The target was an Hpt domain-containing protein from Zhongshania.

Target sequence: MILDPLRVQDITQNKTKLITALAQLFLSELPDMINAVEHAFKQGDKKALSDNVHRLKSALGNFANSSYYQEVGALERNALEHDAAQWQQDWLTAKEKLNTLIIELKQMAGL

Starting nanobody sequence: QWQLVESGGGLVQAGGSLRLSCTASGFLSDAFLKGWYRQTAGNEREWVAFISSSGRAVYADSVKGRFTISRDNAKNTVYLQMNSLKPEDTAVYYCATLKMPGGPLIMYWGQGTPVTVSS

Folding the sequences together gives this model.
């Protein structure tokens, strides 16, 4: 499980309307954040890559377990001095887990 | 080190308007989610609104259509425009943000700014 349900419970006090609202907000922003990361990588813009991964990581901190949050943190740190092929492999692995998080968050929020 | 500083509270008659501001500094300035809670005496804090870094907003049902949250990322400032105020909106309003300091996720609060809506 990539989602951290205890963290969501802690910040929302299990209030269903707030859980749904935060999930909807995160899910609505996510395609643009992913596109920004991938665009920066394609352009070879290491500063933009680091910044865009940082933005994604900051959003994930509201929902994701600590292990996944740290995995995305490593992508941010490695953006400035990366082997492009290795960074892309690590990104694709993280993106598969992000797709799992989307499914889990939709189920928790009744979406 | 960090600060969350609210301003703009005060006394207003029912039907009136107020604009609250919250400026974030330090490690909180770039948080993805920023928002507002409010608290009446003897009750827990109640969620009012959240806004993302791109400006998408979500609201509690009790304030939809009357309150608007916005942010100016260049100034690290979040605003709450409160229109059509009712006596029920009387509360201390707290700026809130969610961020991980390197450990668990923590909600950070400002000092609060009191709002009184008279009949």
């Amino acid at each position: 499980m990539i989602l951290d349900p205890l963290r969501v419970q802690d910040i929302t006090q299990n209030k269903t309307k707030l859980i749904t609202a935060l999930a909807q907000l995160f899910l609505s922003e996510l395609p643009d954040m992913i596109n920004a990361v991938e665009h920066a990588f394609k352009q070879g813009d290491k500063k933009a890559l680091s910044d865009n991964v940082h933005r994604l990581k900051s959003a994930l901190g509201n929902f994701a377990n600590s292990s996944y949050y740290q995995e995305v943190g490593a992508l941010e740190r490695n953006a400035l001095e990366h082997d492009a092929a290795q960074w892309q492999q690590d990104w694709l692995t993280a993106k598969e887990k992000l797709n799992t998080l989307i499914i889990e968050l939709k189920q928790m929020a009744g979406l | 080190q960090w600060q969350l500083v609210e301003s703009g509270g005060g006394l207003v008659q029912a039907g009136g308007s107020l604009r609250l501001s919250c400026t974030a500094s330090g490690f909180l300035s770039d948080a993805f989610l920023k928002g507002w809670y409010r608290q009446t005496a003897g009750n827990e804090r109640e969620w009012v609104a959240f806004i993302s870094s791109s400006g998408r907003a979500v609201y509690a049902d009790s304030v939809k259509g009357r309150f608007t949250i916005s942010r100016d990322n260049a100034k690290n400032t979040v605003y709450l425009q409160m229109n059509s105020l009712k006596p029920e909106d009387t509360a201390v309003y707290y700026c809130a943000t969610l961020k991980m300091p390197g450990g668990p996720l923590i909600m950070y609060w400002g000092q609060g700014t009191p709002v009184t809506v008279s009949s």

All structures and binding effects described here were computed rather than measured.

## Round 1: R56G

The predicted effect of R56G, in the binder's CDR2 (numbered sequentially along the chain), was neutral. The arginine had rested against target S28, whereas glycine only grazed target L25 and E29. Binder F32 and D61 also lost their packing against target E29 and K17, respectively. The long side chain thus appeared dispensable, and the starting design remained the template.

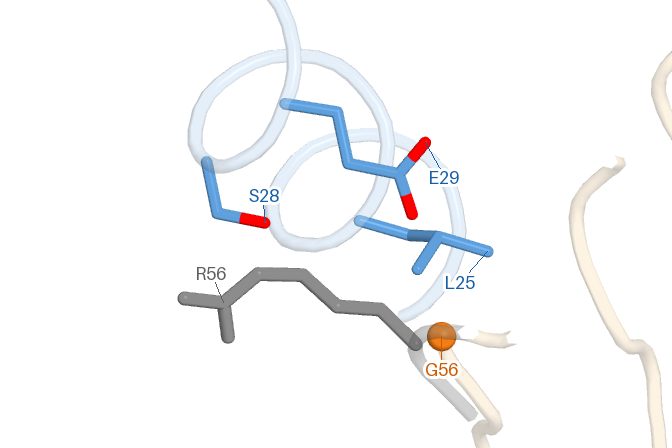
R56G beside target L25, S28 and E29, with the old side chain in gray, the new residue in orange and target residues in blue. Only one of the repeated predictions is pictured each time, with dashes for its possible hydrogen bonds; the discussion ignores those that don't recur across predictions.

## Round 2: L33V

With L33V in CDR1, predicted binding held steady, and the template was kept. Leucine had contacted target N62, while the shorter valine lay against target L22. One contact may have compensated for the other, suggesting that either aliphatic side chain could serve here.

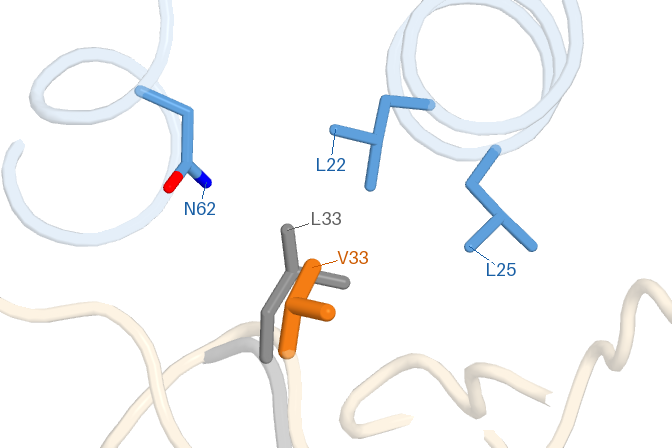
L33V with target L22, L25 and N62.

## Round 3: F32N

The CDR1 variant F32N was predicted to bind about as well as the template and was not adopted. Phenylalanine had packed against target E29, S58 and A59, with a backbone hydrogen bond to S58. Asparagine made only glancing contact, but a new salt bridge between binder R56 and target D32 may have offset the loss.

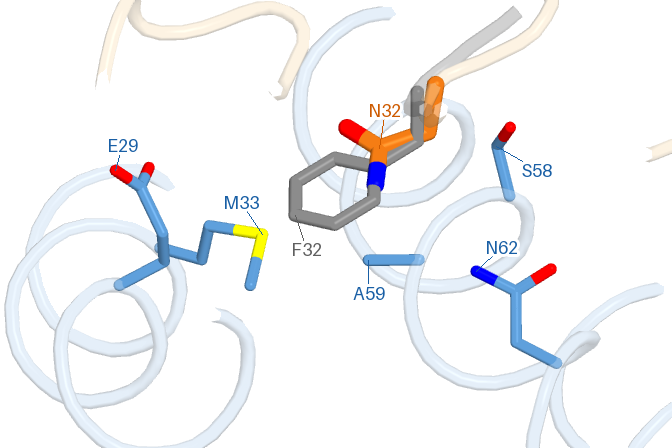
F32N among target E29, M33, S58, A59 and N62.

## Round 4: A31T

The effect of A31T in CDR1 on predicted binding was positive, and this variant became the template. Alanine had scarcely reached target S58, and threonine made no persistent target contact, so the contacts did not explain the gain. The β-branched residue may instead have influenced the conformation of the loop.

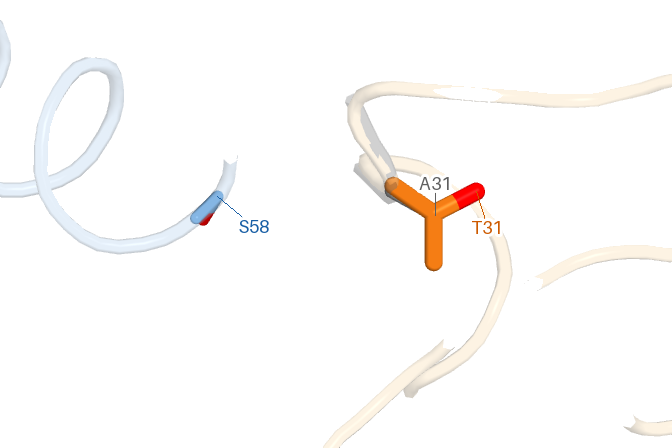
A31T shown with target S58.

## Round 5: S54F

With S54F in CDR2, modelled binding deteriorated, and the mutation was discarded. The serine's hydrogen bond to target E29 gave way to ring packing against target E29, M33 and R55, while binder S52 lost its packing against E29. Covering a carboxylate with a nonpolar ring while removing its hydrogen-bond partner probably cost more than the packing returned.

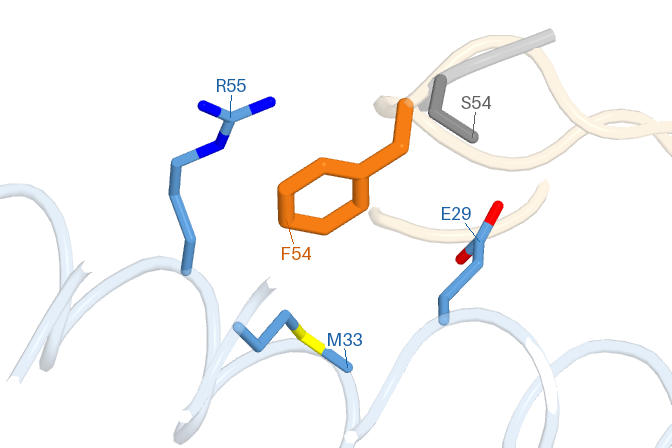
S54F beside target E29, M33 and R55.

## Round 6: D30S

As a variant of the template, D30S in CDR1 was a weaker predicted binder and was set aside. Aspartate had formed a hydrogen bond with target H54, which the shorter, uncharged serine hardly reached. In CDR3, binder M100 and L105 also lost contact with target G61 and N62, respectively. A carboxylate seemed better suited to engaging the histidine.

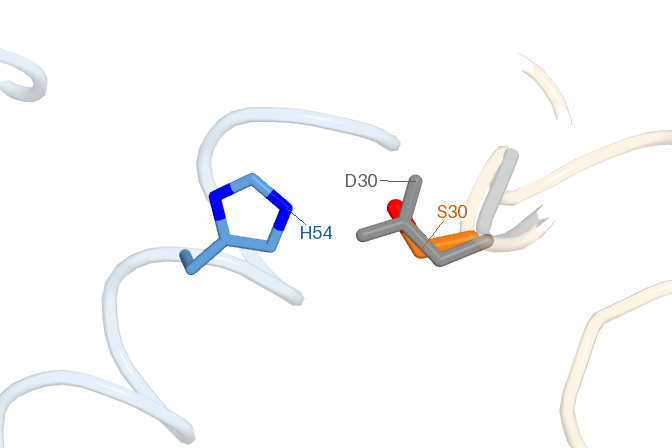
D30S opposite target H54.

## Round 7: R56E

The computed effect of R56E in CDR2 was negative, so arginine stayed. In the current template, it packed against target S28 and E29 and formed a salt bridge with the latter. Glutamate made a hydrogen bond to S28 but brought its negative charge close to E29. Because glycine had been tolerated here, repulsion was a likelier cause than the loss of arginine alone.

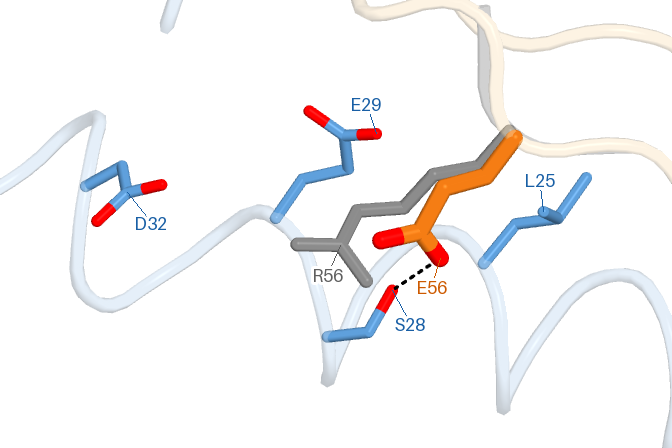
R56E with target L25, S28, E29 and D32.

## Round 8: S54G

With S54G in CDR2, predicted binding improved, and the mutation joined A31T in the template. Serine had hydrogen-bonded to target E29, and glycine did so through its backbone, although binder S52 no longer packed against E29. Glycine can adopt backbone angles that are unfavorable for other residues, which may have let the loop meet the carboxylate with less strain.

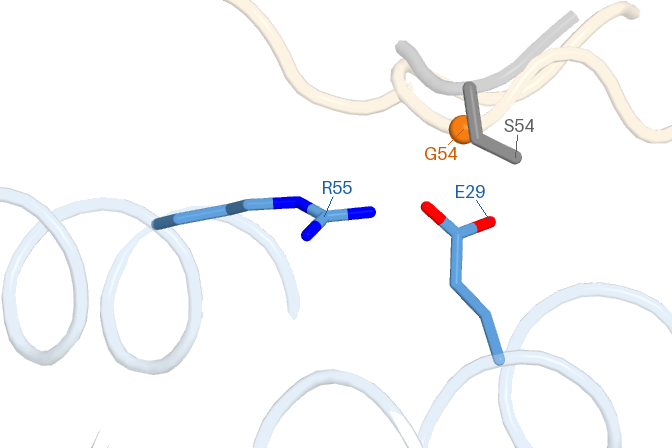
S54G near target E29 and R55.

## Round 9: L105W

The CDR3 variant L105W was expected to bind more weakly than the template and was not retained. Tryptophan preserved the leucine's contacts with target R7, I11 and N62, and it also packed against target G61 and hydrogen-bonded to its backbone. However, binder M100 lost its packing against R7 and G61. The bulky indole may have gained its contacts by crowding out this neighbor.

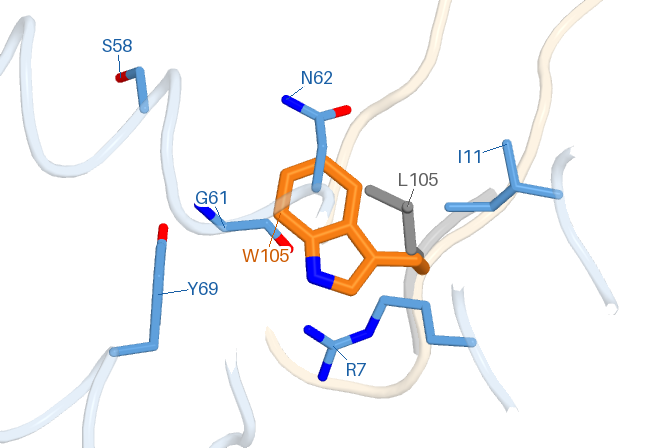
L105W among target R7, I11, S58, G61, N62 and Y69.

## Round 10: D30S

The predicted effect of D30S, now in the A31T/S54G template, was negative, and aspartate was kept. The hydrogen bond to target H54 again disappeared, and new packing of binder F32 against target S58 did not make up for it. The same result in two backgrounds strengthened the inference that this CDR1 hydrogen bond mattered.

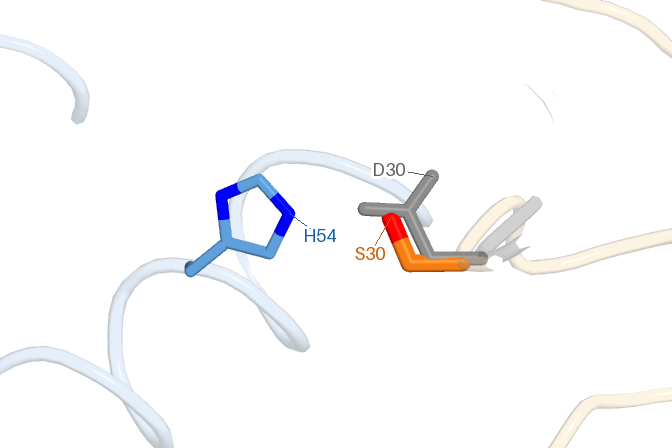
D30S shown with target H54.

## Round 11: G54N

With G54N in CDR2, computed binding deteriorated sharply, leaving the template unchanged. Asparagine packed against target E29 and hydrogen-bonded to it, in place of the glycine's backbone bond. A hydrogen bond to E29 was therefore not sufficient. The loop may have needed the compactness or flexibility of glycine, although the contacts did not account for so large a loss.

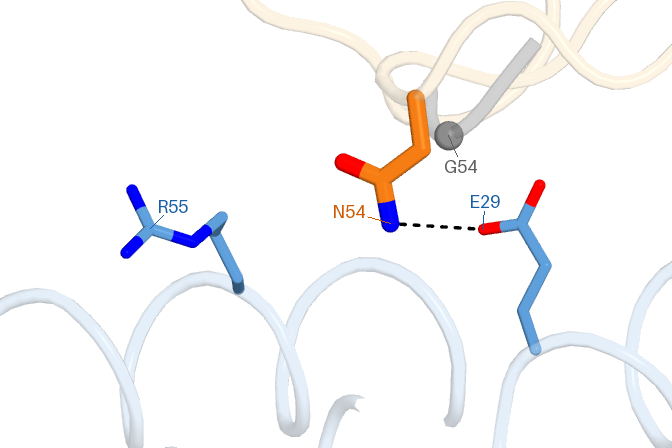
G54N beside target E29 and R55.

## Round 12: A57L

As a variant of the template, A57L in CDR2 was a weaker binder in the model and was dropped. Alanine had only brushed target L25, and leucine found no stable partner on the target, while binder R56 gained a hydrogen bond to the backbone of target S28. These contacts offered no clear reason for the decline.

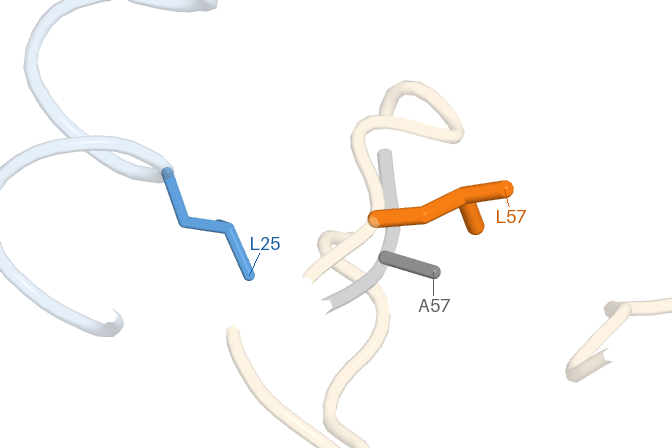
A57L shown with target L25.

## Round 13: M100S

The effect of M100S in CDR3 on predicted binding was neutral, and the template retained methionine. That side chain had lain against target R7, G61 and Y69, which serine only skimmed. A new backbone hydrogen bond between binder G103 and target R7 may have compensated, or the methionine's packing may have contributed little.

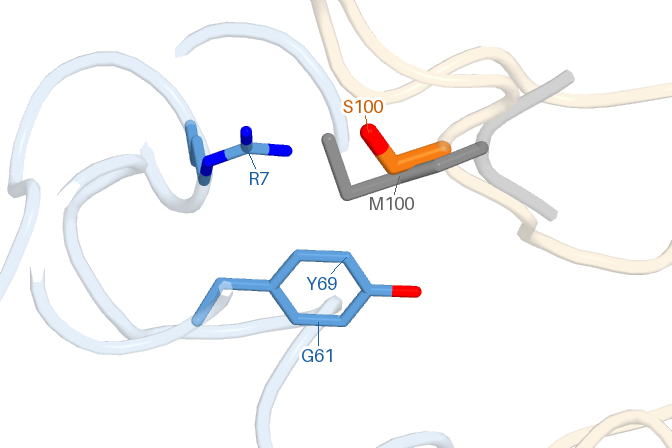
M100S with target R7, G61 and Y69.

## Round 14: G54Y

With G54Y in CDR2, modelled binding fell below that of the template, so glycine stayed. Tyrosine exchanged the backbone hydrogen bond to target E29 for packing against target E29, M33 and R55, and binder F32 lost contact with target F26. As with phenylalanine at this position, an aromatic ring seemed a poor substitute for a small residue bonded to the carboxylate.

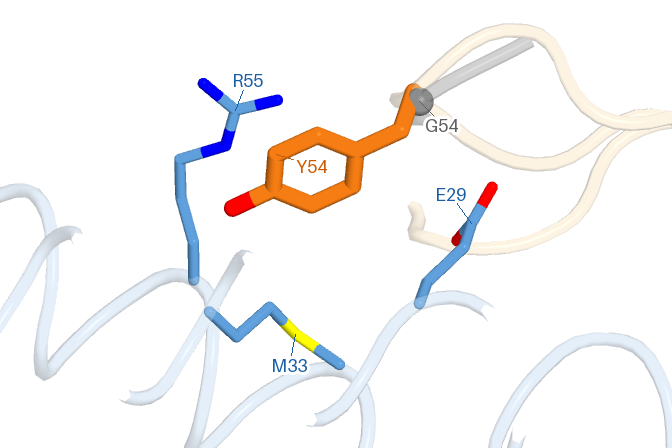
G54Y beside target E29, M33 and R55.

## Round 15: F50L

The CDR2 variant F50L was predicted to be a far weaker binder than the template and was rejected. Phenylalanine had packed against target L18 and L22, which leucine scarcely reached. Binder F32 also shifted its packing from target F26 to S58, and binder R56 lost its salt bridge with target D32. The ring probably both covered a hydrophobic patch and helped to seat the surrounding loops.

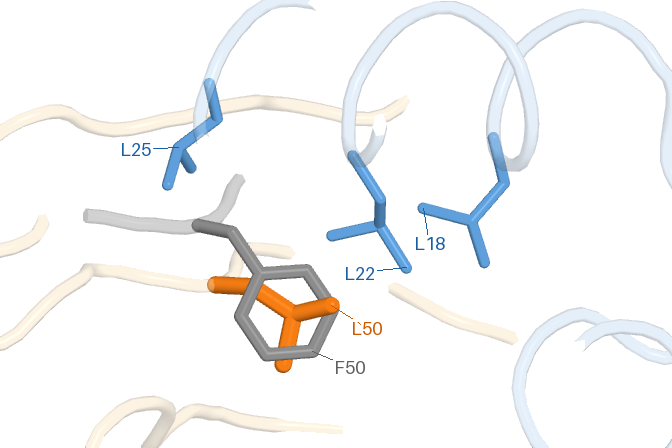
F50L facing target L18, L22 and L25.

## Round 16: V58A

The computed effect of V58A in CDR2 was positive, and the mutation was carried into the template. Valine had contacted target A21 and L25, whereas alanine kept only the contact with L25. An improvement despite reduced packing suggested that the branched valine had been too bulky to sit comfortably against this target helix.

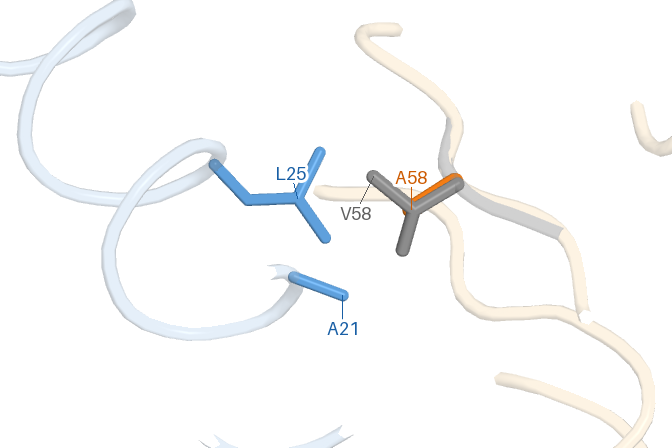
V58A against target A21 and L25.

## Round 17: F32H

With F32H in CDR1, predicted binding deteriorated, and phenylalanine was retained. Its ring had packed against target F26, E29 and A59, whereas histidine lay against target S58 and A59 and hydrogen-bonded to E29. Binder S53 lost its own hydrogen bond to E29, and binder L33 its contact with target L22. Since asparagine had been tolerated in an earlier template, disturbance of these neighbors was a more plausible cause than polarity alone.

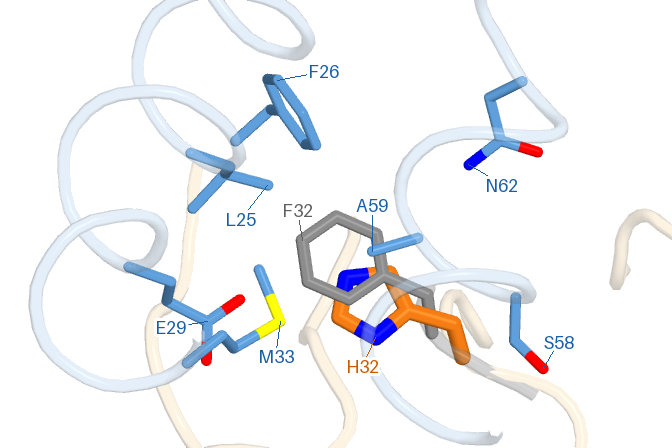
F32H among target residues including F26, E29, S58 and A59.

## The resulting design

The best design was A31T/S54G/V58A, which had a confidently modelled interface and was predicted to bind far better than the starting nanobody.

Final sequence: QWQLVESGGGLVQAGGSLRLSCTASGFLSDTFLKGWYRQTAGNEREWVAFISSGGRAAYADSVKGRFTISRDNAKNTVYLQMNSLKPEDTAVYYCATLKMPGGPLIMYWGQGTPVTVSS

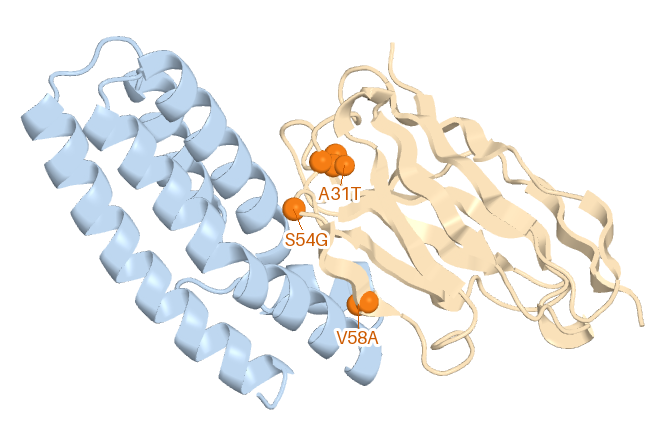
The final complex, with the target in pale blue, the binder in pale orange and the side chains that differ from the start as orange spheres.

The predictions favored a binder that covered the target's hydrophobic helical surface at L18, A21, L22 and L25. This called for aromatic F50, accompanied by framework W47, and a small alanine at position 58. At target E29, they favored small hydrogen-bonding residues, supplied by binder S52, S53 and the backbone of G54. In CDR1, the preferred residues were aspartate at 30 to engage target H54, threonine at 31, and phenylalanine over histidine at 32. In CDR3, leucine at 105 suited the surface around target R7, I11 and N62.

Binder L98 contacted target I11 and binder D61 paired with target K17, but like W47 they were never varied. Positions 33, 56 and 100 tolerated smaller side chains. The changes to avoid, according to the predictions, were a smaller aliphatic residue at 50, asparagine or an aromatic ring at 54, negative charge at 56, added bulk at 57 or 105, and loss of the carboxylate at 30.